Tuning a nanobody against a bacterial thioredoxin

A phenylalanine at the end of a helix stands out in this site, among small alanines, a lysine and a neighboring stretch of polar and acidic residues. It belongs to the target, thioredoxin from Actinomycetaceae, and the binder is a nanobody (VHH). All structures here are predicted, and every effect on binding is a computational judgment of the modelled interface, not a measurement.

Target sequence: MATLEITTENLQDTIEKNDIVFLDFWADWCPPCRAFGPVFEAASREHPEMVFGKVDTESQPALAAAFKITSIPTLVAFRGGKQVFAQPGALNAQGLGRVIAEVAQ

Starting nanobody: QVQLQESGGGLVQPGGSLRLSCAASGSVSSKDLRGWYRQAPGKQREPVAISITPSLLNYAEPVKGRFTISRDNAQNKVYLQMNSLKPEDTAVYYCWLDDSKRGGESWGQGTQVTVSS

Numbering runs sequentially along each chain and follows no antibody scheme. At the start, the binder's CDR2 loop lays Ile52 and Leu56 against that phenylalanine, target Phe67. CDR1 reaches target Thr8, Glu9, Ala62 and Leu63, while CDR3 meets Thr8 and Ala62. Each variant makes one replacement in the incumbent, the best design so far, and is compared with it.

1. Q: What happens when binder Lys101, in CDR3, changes to Pro?
A: The replacement is computed to be unfavorable and is dropped. Lys101 only grazes target Glu9, yet with Pro the binder can no longer be placed reliably. So faint a contact hardly explains this; proline's ring may restrict the backbone in a way the loop cannot accommodate.

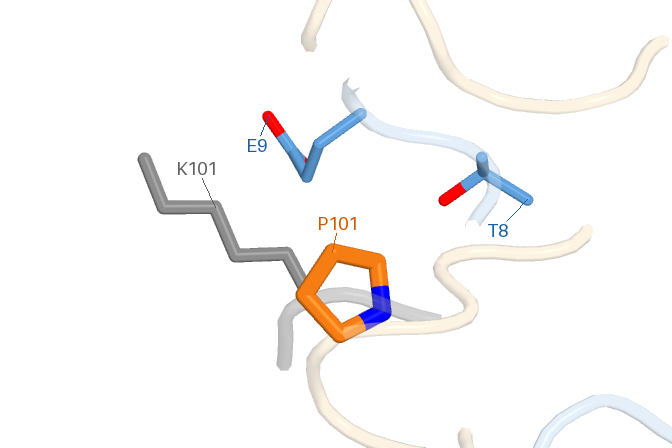
Lys101 to Pro, with the old side chain in gray, the new one in orange, and target Thr8 and Glu9 in blue. Each close-up shows one of several predicted models, with close polar atoms joined by dashes; the text counts only contacts that most of the models share.

2. Q: How does Ser100 to Ala, in CDR3, fare?
A: It is computed to be favorable, and this variant becomes the incumbent. Ser100 hydrogen-bonds to target Thr8, whereas Ala rests against it. Elsewhere, binder Lys31 and Pro54 stop packing against target Glu9 and Gln12, respectively. A methyl group may suit this spot better than a hydroxyl, which must shed water to make its bond.

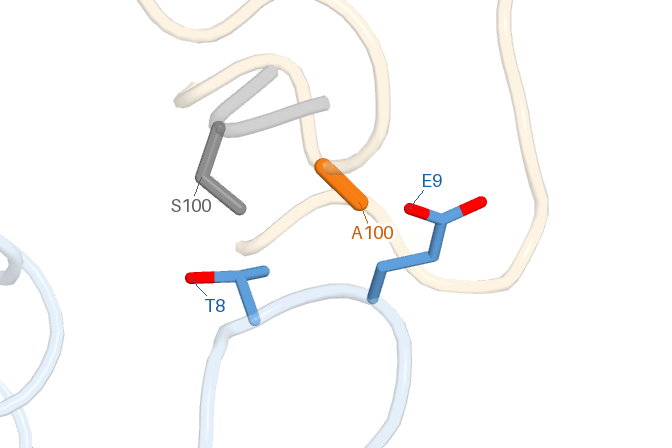
Ser100 to Ala beside target Thr8 and Glu9, with the old binder laid onto the new pose.

3. Q: What comes of Asp98 to His, in the same loop?
A: This change is computed to be favorable and is carried forward. Both side chains lie against target Ala62. Binder Lys31 and Pro54 recover their packing and Thr53 reaches target Leu11, while binder Leu33 loses target Leu63 and binder Ile50 slips from target Ala66. The gain may come from this resettling, or from removing a negative charge beside a nonpolar residue.

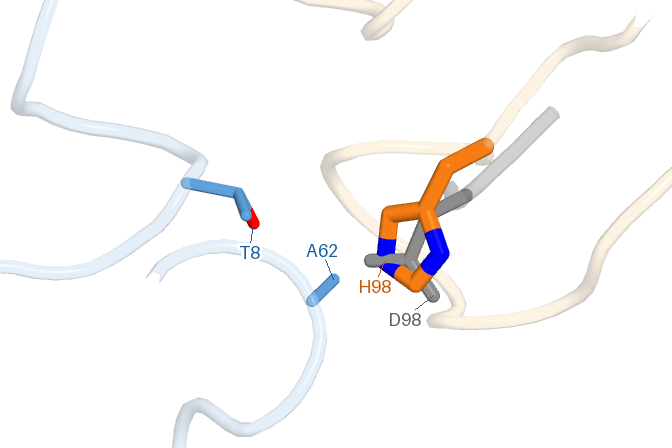
Asp98 to His, with target Thr8 and Ala62.

4. Q: What does Leu33 to Gly do in CDR1?
A: The effect is computed to be strongly unfavorable, so Leu stays. Leucine spans target Thr8 and Ala62, and without it the complex has no dependable predicted arrangement. Glycine probably leaves a hollow between those residues and may also loosen the backbone.

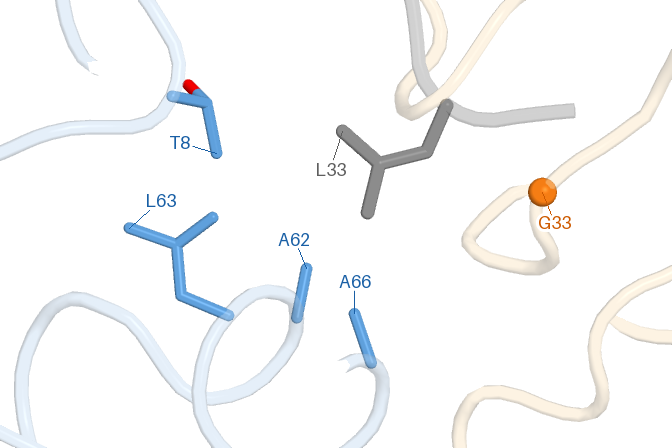
Leu33 to Gly, with target Thr8, Ala62, Leu63 and Ala66.

5. Q: How does the design respond to Lys31 to Tyr, also in CDR1?
A: The variant is computed to be unfavorable and is set aside. Lys31 lies along target Glu9 and hydrogen-bonds to its backbone. Tyr instead packs against target Gln12 and Asp13 and hydrogen-bonds to Asp13. Meanwhile, binder Ile50 regains target Ala66 and binder Thr53 loses target Leu11. The new contacts apparently cannot make up for the backbone bond and a positive charge near acidic residues.

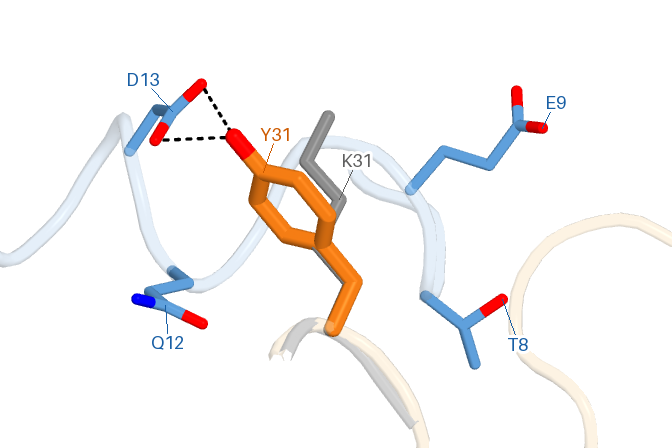
Lys31 to Tyr, with target Thr8, Glu9, Gln12 and Asp13.

6. Q: What follows from Ile52 to Phe, in CDR2?
A: Computed to be strongly unfavorable, this replacement is discarded. Ile52 fits against target Ala66 and Phe67, but the Phe variant cannot be positioned with confidence. Aromatic rings often pair well, yet the space here is probably too tight for a larger, flatter side chain.

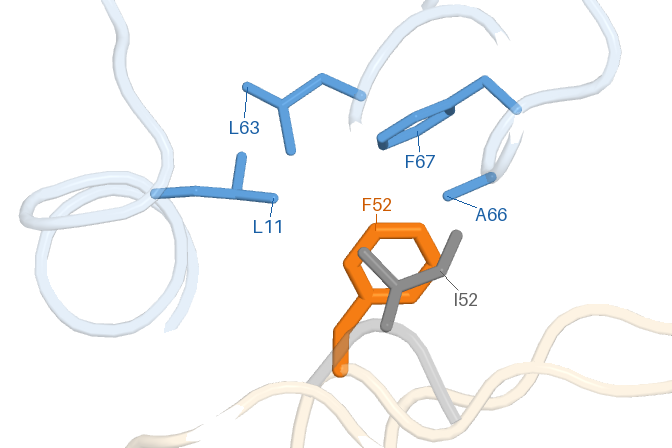
Ile52 to Phe, with target Leu11, Leu63, Ala66 and Phe67.

7. Q: And Ile50 to Tyr, nearby in CDR2?
A: This one is computed to be favorable, and Tyr50 joins His98 and Ala100 in the incumbent. Ile50 only brushes target Ala66, while Tyr covers both Ala65 and Ala66. Binder Leu33 also regains target Leu63, though binder Thr53 loses target Leu11. Alanines leave a low, nonpolar patch on a helix, and the ring plausibly fills a gap that Ile leaves open.

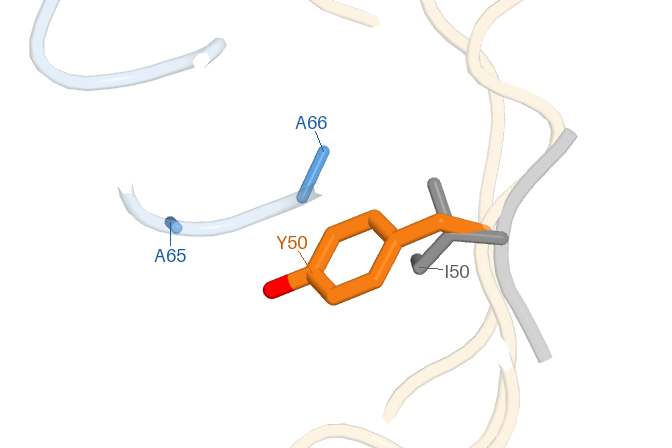
Ile50 to Tyr, with target Ala65 and Ala66.

8. Q: What is the effect of Gly104 to Ala, in CDR3?
A: It is computed to be about neutral, and the incumbent stands. Neither residue keeps contact with the target. Binder Trp96 gains packing against target Ala62, but the incumbent's backbone hydrogen bond from Ala100 to target Thr8 goes, as does its Lys101 contact with target Glu9. These shifts may offset each other.

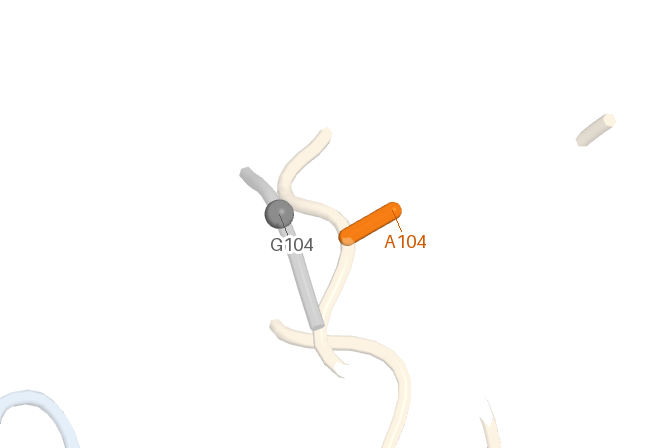
Gly104 to Ala, with no target residue close enough to be drawn.

9. Q: How does Gly103 to Glu, one position earlier, compare?
A: Little change is computed, so Gly remains. Neither Gly nor Glu engages the target steadily. Binder Ala100 again loses its backbone hydrogen bond to target Thr8, which suggests that this bond alone is not decisive.

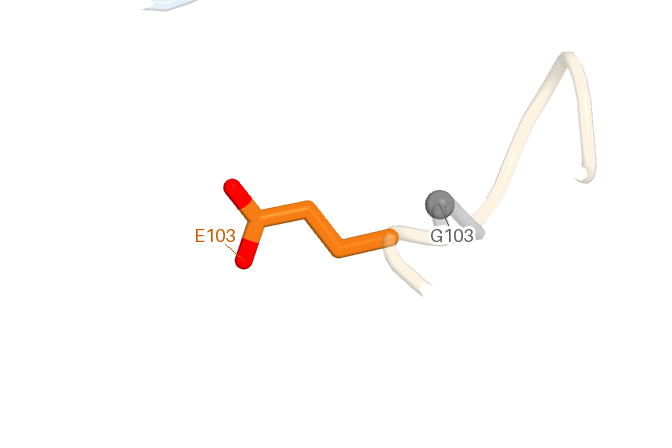
Gly103 to Glu, with no target residue near enough to show.

10. Q: What about Ser55 to Thr, in CDR2?
A: The replacement is computed to be roughly neutral and is not kept. Ser55 skims target Glu16, and Thr makes no lasting contact. There seems to be little at stake at this edge of the interface.

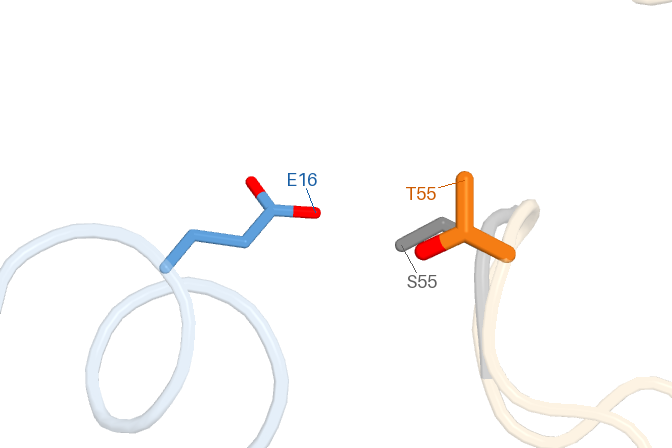
Ser55 to Thr, with target Glu16.

11. Q: Where does Leu56 to Phe, in CDR2, leave the design?
A: The incumbent holds, as Phe is computed to be unfavorable. Leu56 nestles against target Phe67 and Phe78, and Phe keeps both while adding target Gln83. The contacts alone do not explain the decline, though a rigid ring may fit this hydrophobic patch less comfortably than leucine.

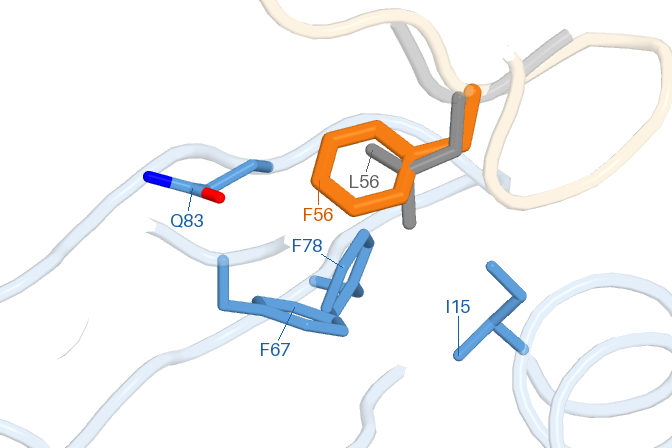
Leu56 to Phe, with target Ile15, Phe67, Phe78 and Gln83.

12. Q: What results from Val28 to Ile, in CDR1?
A: The outcome is computed to be essentially neutral, and Val is retained. Neither side chain has a persistent target contact, so the extra carbon presumably has nothing on the target to pack against.

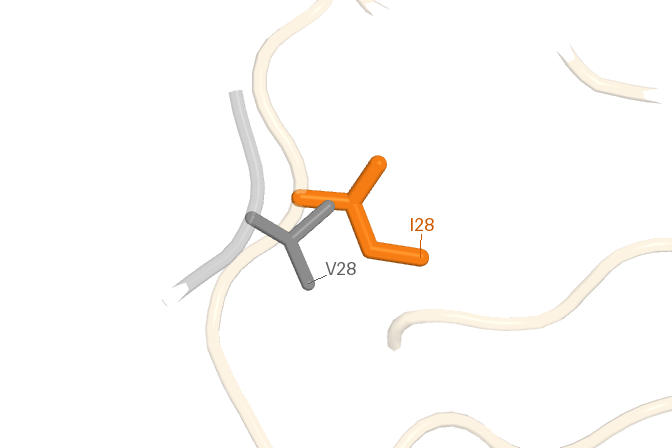
Val28 to Ile, with no target residue close enough to appear.

13. Q: How does Lys101 to Arg, in CDR3, turn out?
A: This variant is computed to be about level with the incumbent, which stays. In the current design Lys101 leans on target Glu9, and Arg does the same. Both are long, flexible and positive, and unlike proline they probably leave the loop free to take the same shape.

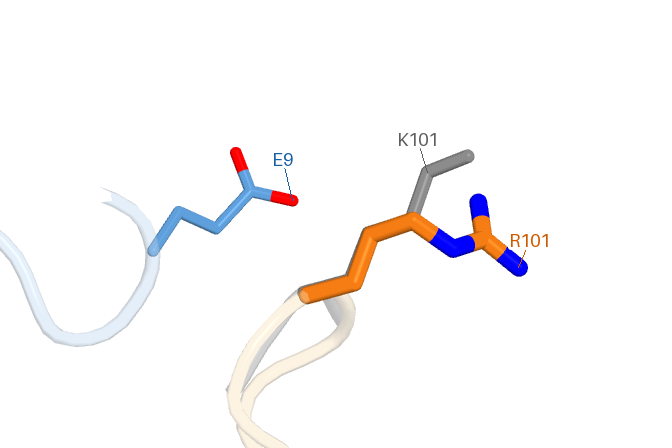
Lys101 to Arg, with target Glu9.

14. Q: What happens with Ala100 to Tyr, next to it?
A: Tyr is computed to be strongly unfavorable, and Ala remains. Ala100 sits against target Thr8 and hydrogen-bonds to it through its own backbone. Tyr gives up both interactions and lies against target Glu9, which binder Lys101 no longer packs against. Together with the Ser result, this suggests a tight spot suited to a small nonpolar group.

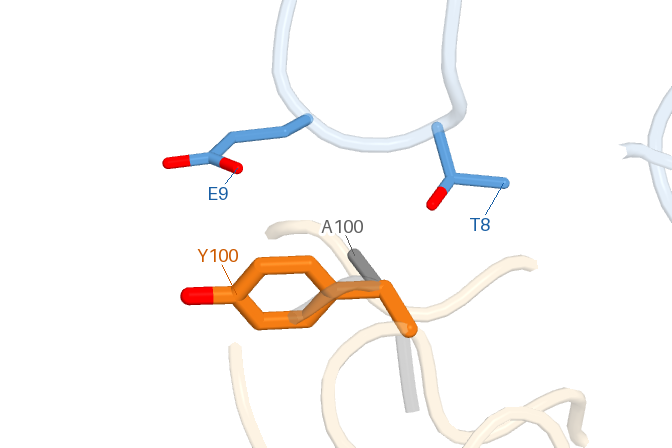
Ala100 to Tyr, with target Thr8 and Glu9.

15. Q: What does Lys31 to Val bring to CDR1?
A: The change is computed to be strongly unfavorable and is not adopted. In this incumbent, Lys31 both hydrogen-bonds to the backbone of target Glu9 and forms a salt bridge with target Asp13. Val scarcely reaches target Thr8 and Glu9, and binder Ala100 loses its backbone bond to Thr8. Valine lacks lysine's length and charge, which likely accounts for the drop.

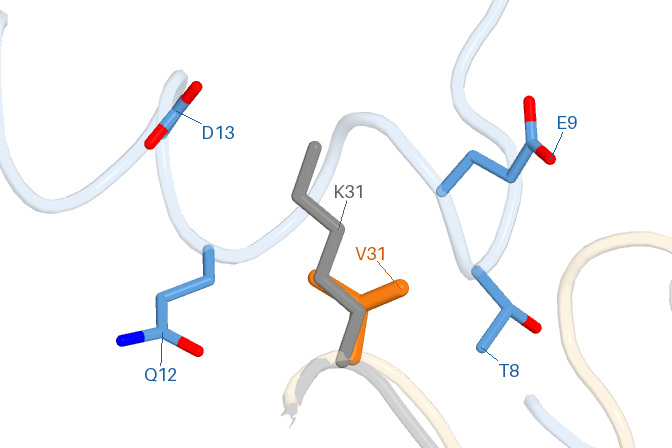
Lys31 to Val, with target Thr8, Glu9, Gln12 and Asp13.

16. Q: How does Lys31 to Tyr fare with Tyr50 now in the binder?
A: Here it is computed to be strongly unfavorable, and Lys stays. The replacement removes the amino group that engages the target's Glu9 backbone and Asp13, and no trustworthy placement of the binder emerges. The penalty is larger than in variant 5, perhaps because Lys31 now has a salt bridge to lose as well.

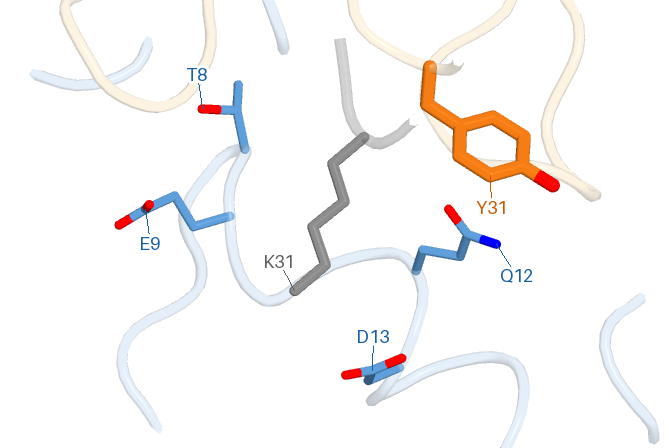
Lys31 to Tyr near target Thr8, Glu9, Gln12 and Asp13, with the variant laid onto the earlier design's pose.

17. Q: What comes of Ile52 to Trp, in CDR2?
A: Trp is computed to be strongly unfavorable, leaving the incumbent unchanged. Isoleucine's packing against target Ala66 and Phe67 gives way to an uncertain binding geometry. As with Phe, the likely cause is a ring too bulky for the space.

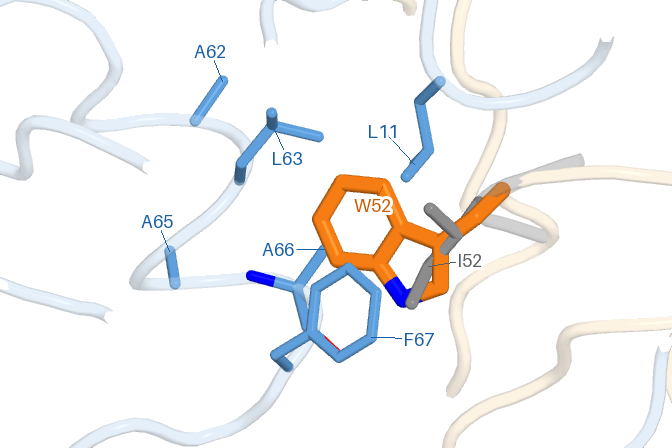
Ile52 to Trp near target Leu11, Ala62, Leu63, Ala65, Ala66 and Phe67, with the variant laid onto the earlier design's pose.

The best design overall is variant 7, which combines Ser100 to Ala, Asp98 to His and Ile50 to Tyr. It is computed to be far more favorable than the start, and its interface is predicted with confidence.

Final nanobody: QVQLQESGGGLVQPGGSLRLSCAASGSVSSKDLRGWYRQAPGKQREPVAYSITPSLLNYAEPVKGRFTISRDNAQNKVYLQMNSLKPEDTAVYYCWLHDAKRGGESWGQGTQVTVSS

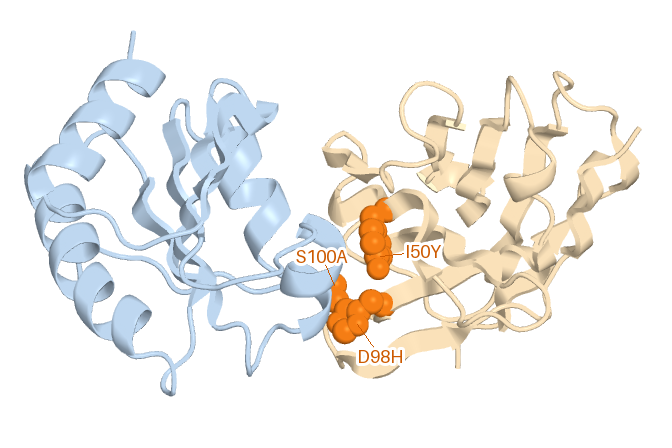
The whole final complex, with the target in pale blue, the binder in pale orange and the side chains that differ from the start as orange spheres.

The predictions favor a binder that fits closely over the target's nonpolar helix face, from Ala62 to Phe67. Medium-sized aliphatic side chains carry much of this surface: binder Leu33 on target Thr8, Ala62 and Leu63, binder Ile52 on Ala66 and Phe67, and binder Leu56 on Phe67 and Phe78. At binder position 50, where Ile falls short, they favor a Tyr ring over target Ala65 and Ala66.

On the polar side, they favor a long, positive Lys at binder position 31, reaching the target's Glu9 backbone and Asp13. Near target Thr8 and Ala62, they prefer a small Ala at binder position 100 and His over Asp at 98, while Lys and Arg serve about equally at 101.

Other modelled contacts are untested by replacement. Binder Thr53 and Pro54 rest on target Gln12, and binder Asn58 hydrogen-bonds to the backbone of target Ala66. Target Lys68 meets binder Asn58 and the Tyr59 backbone, and forms a salt bridge with framework Glu61, with the like-charged binder Lys64 close by.

The replacements tried at binder positions 28, 55, 103 and 104 make little computed difference. The predictions favor avoiding Gly at 33, Pro at 101, Val or Tyr at 31, and aromatic rings at 52, 56 and 100, where smaller side chains already meet the target.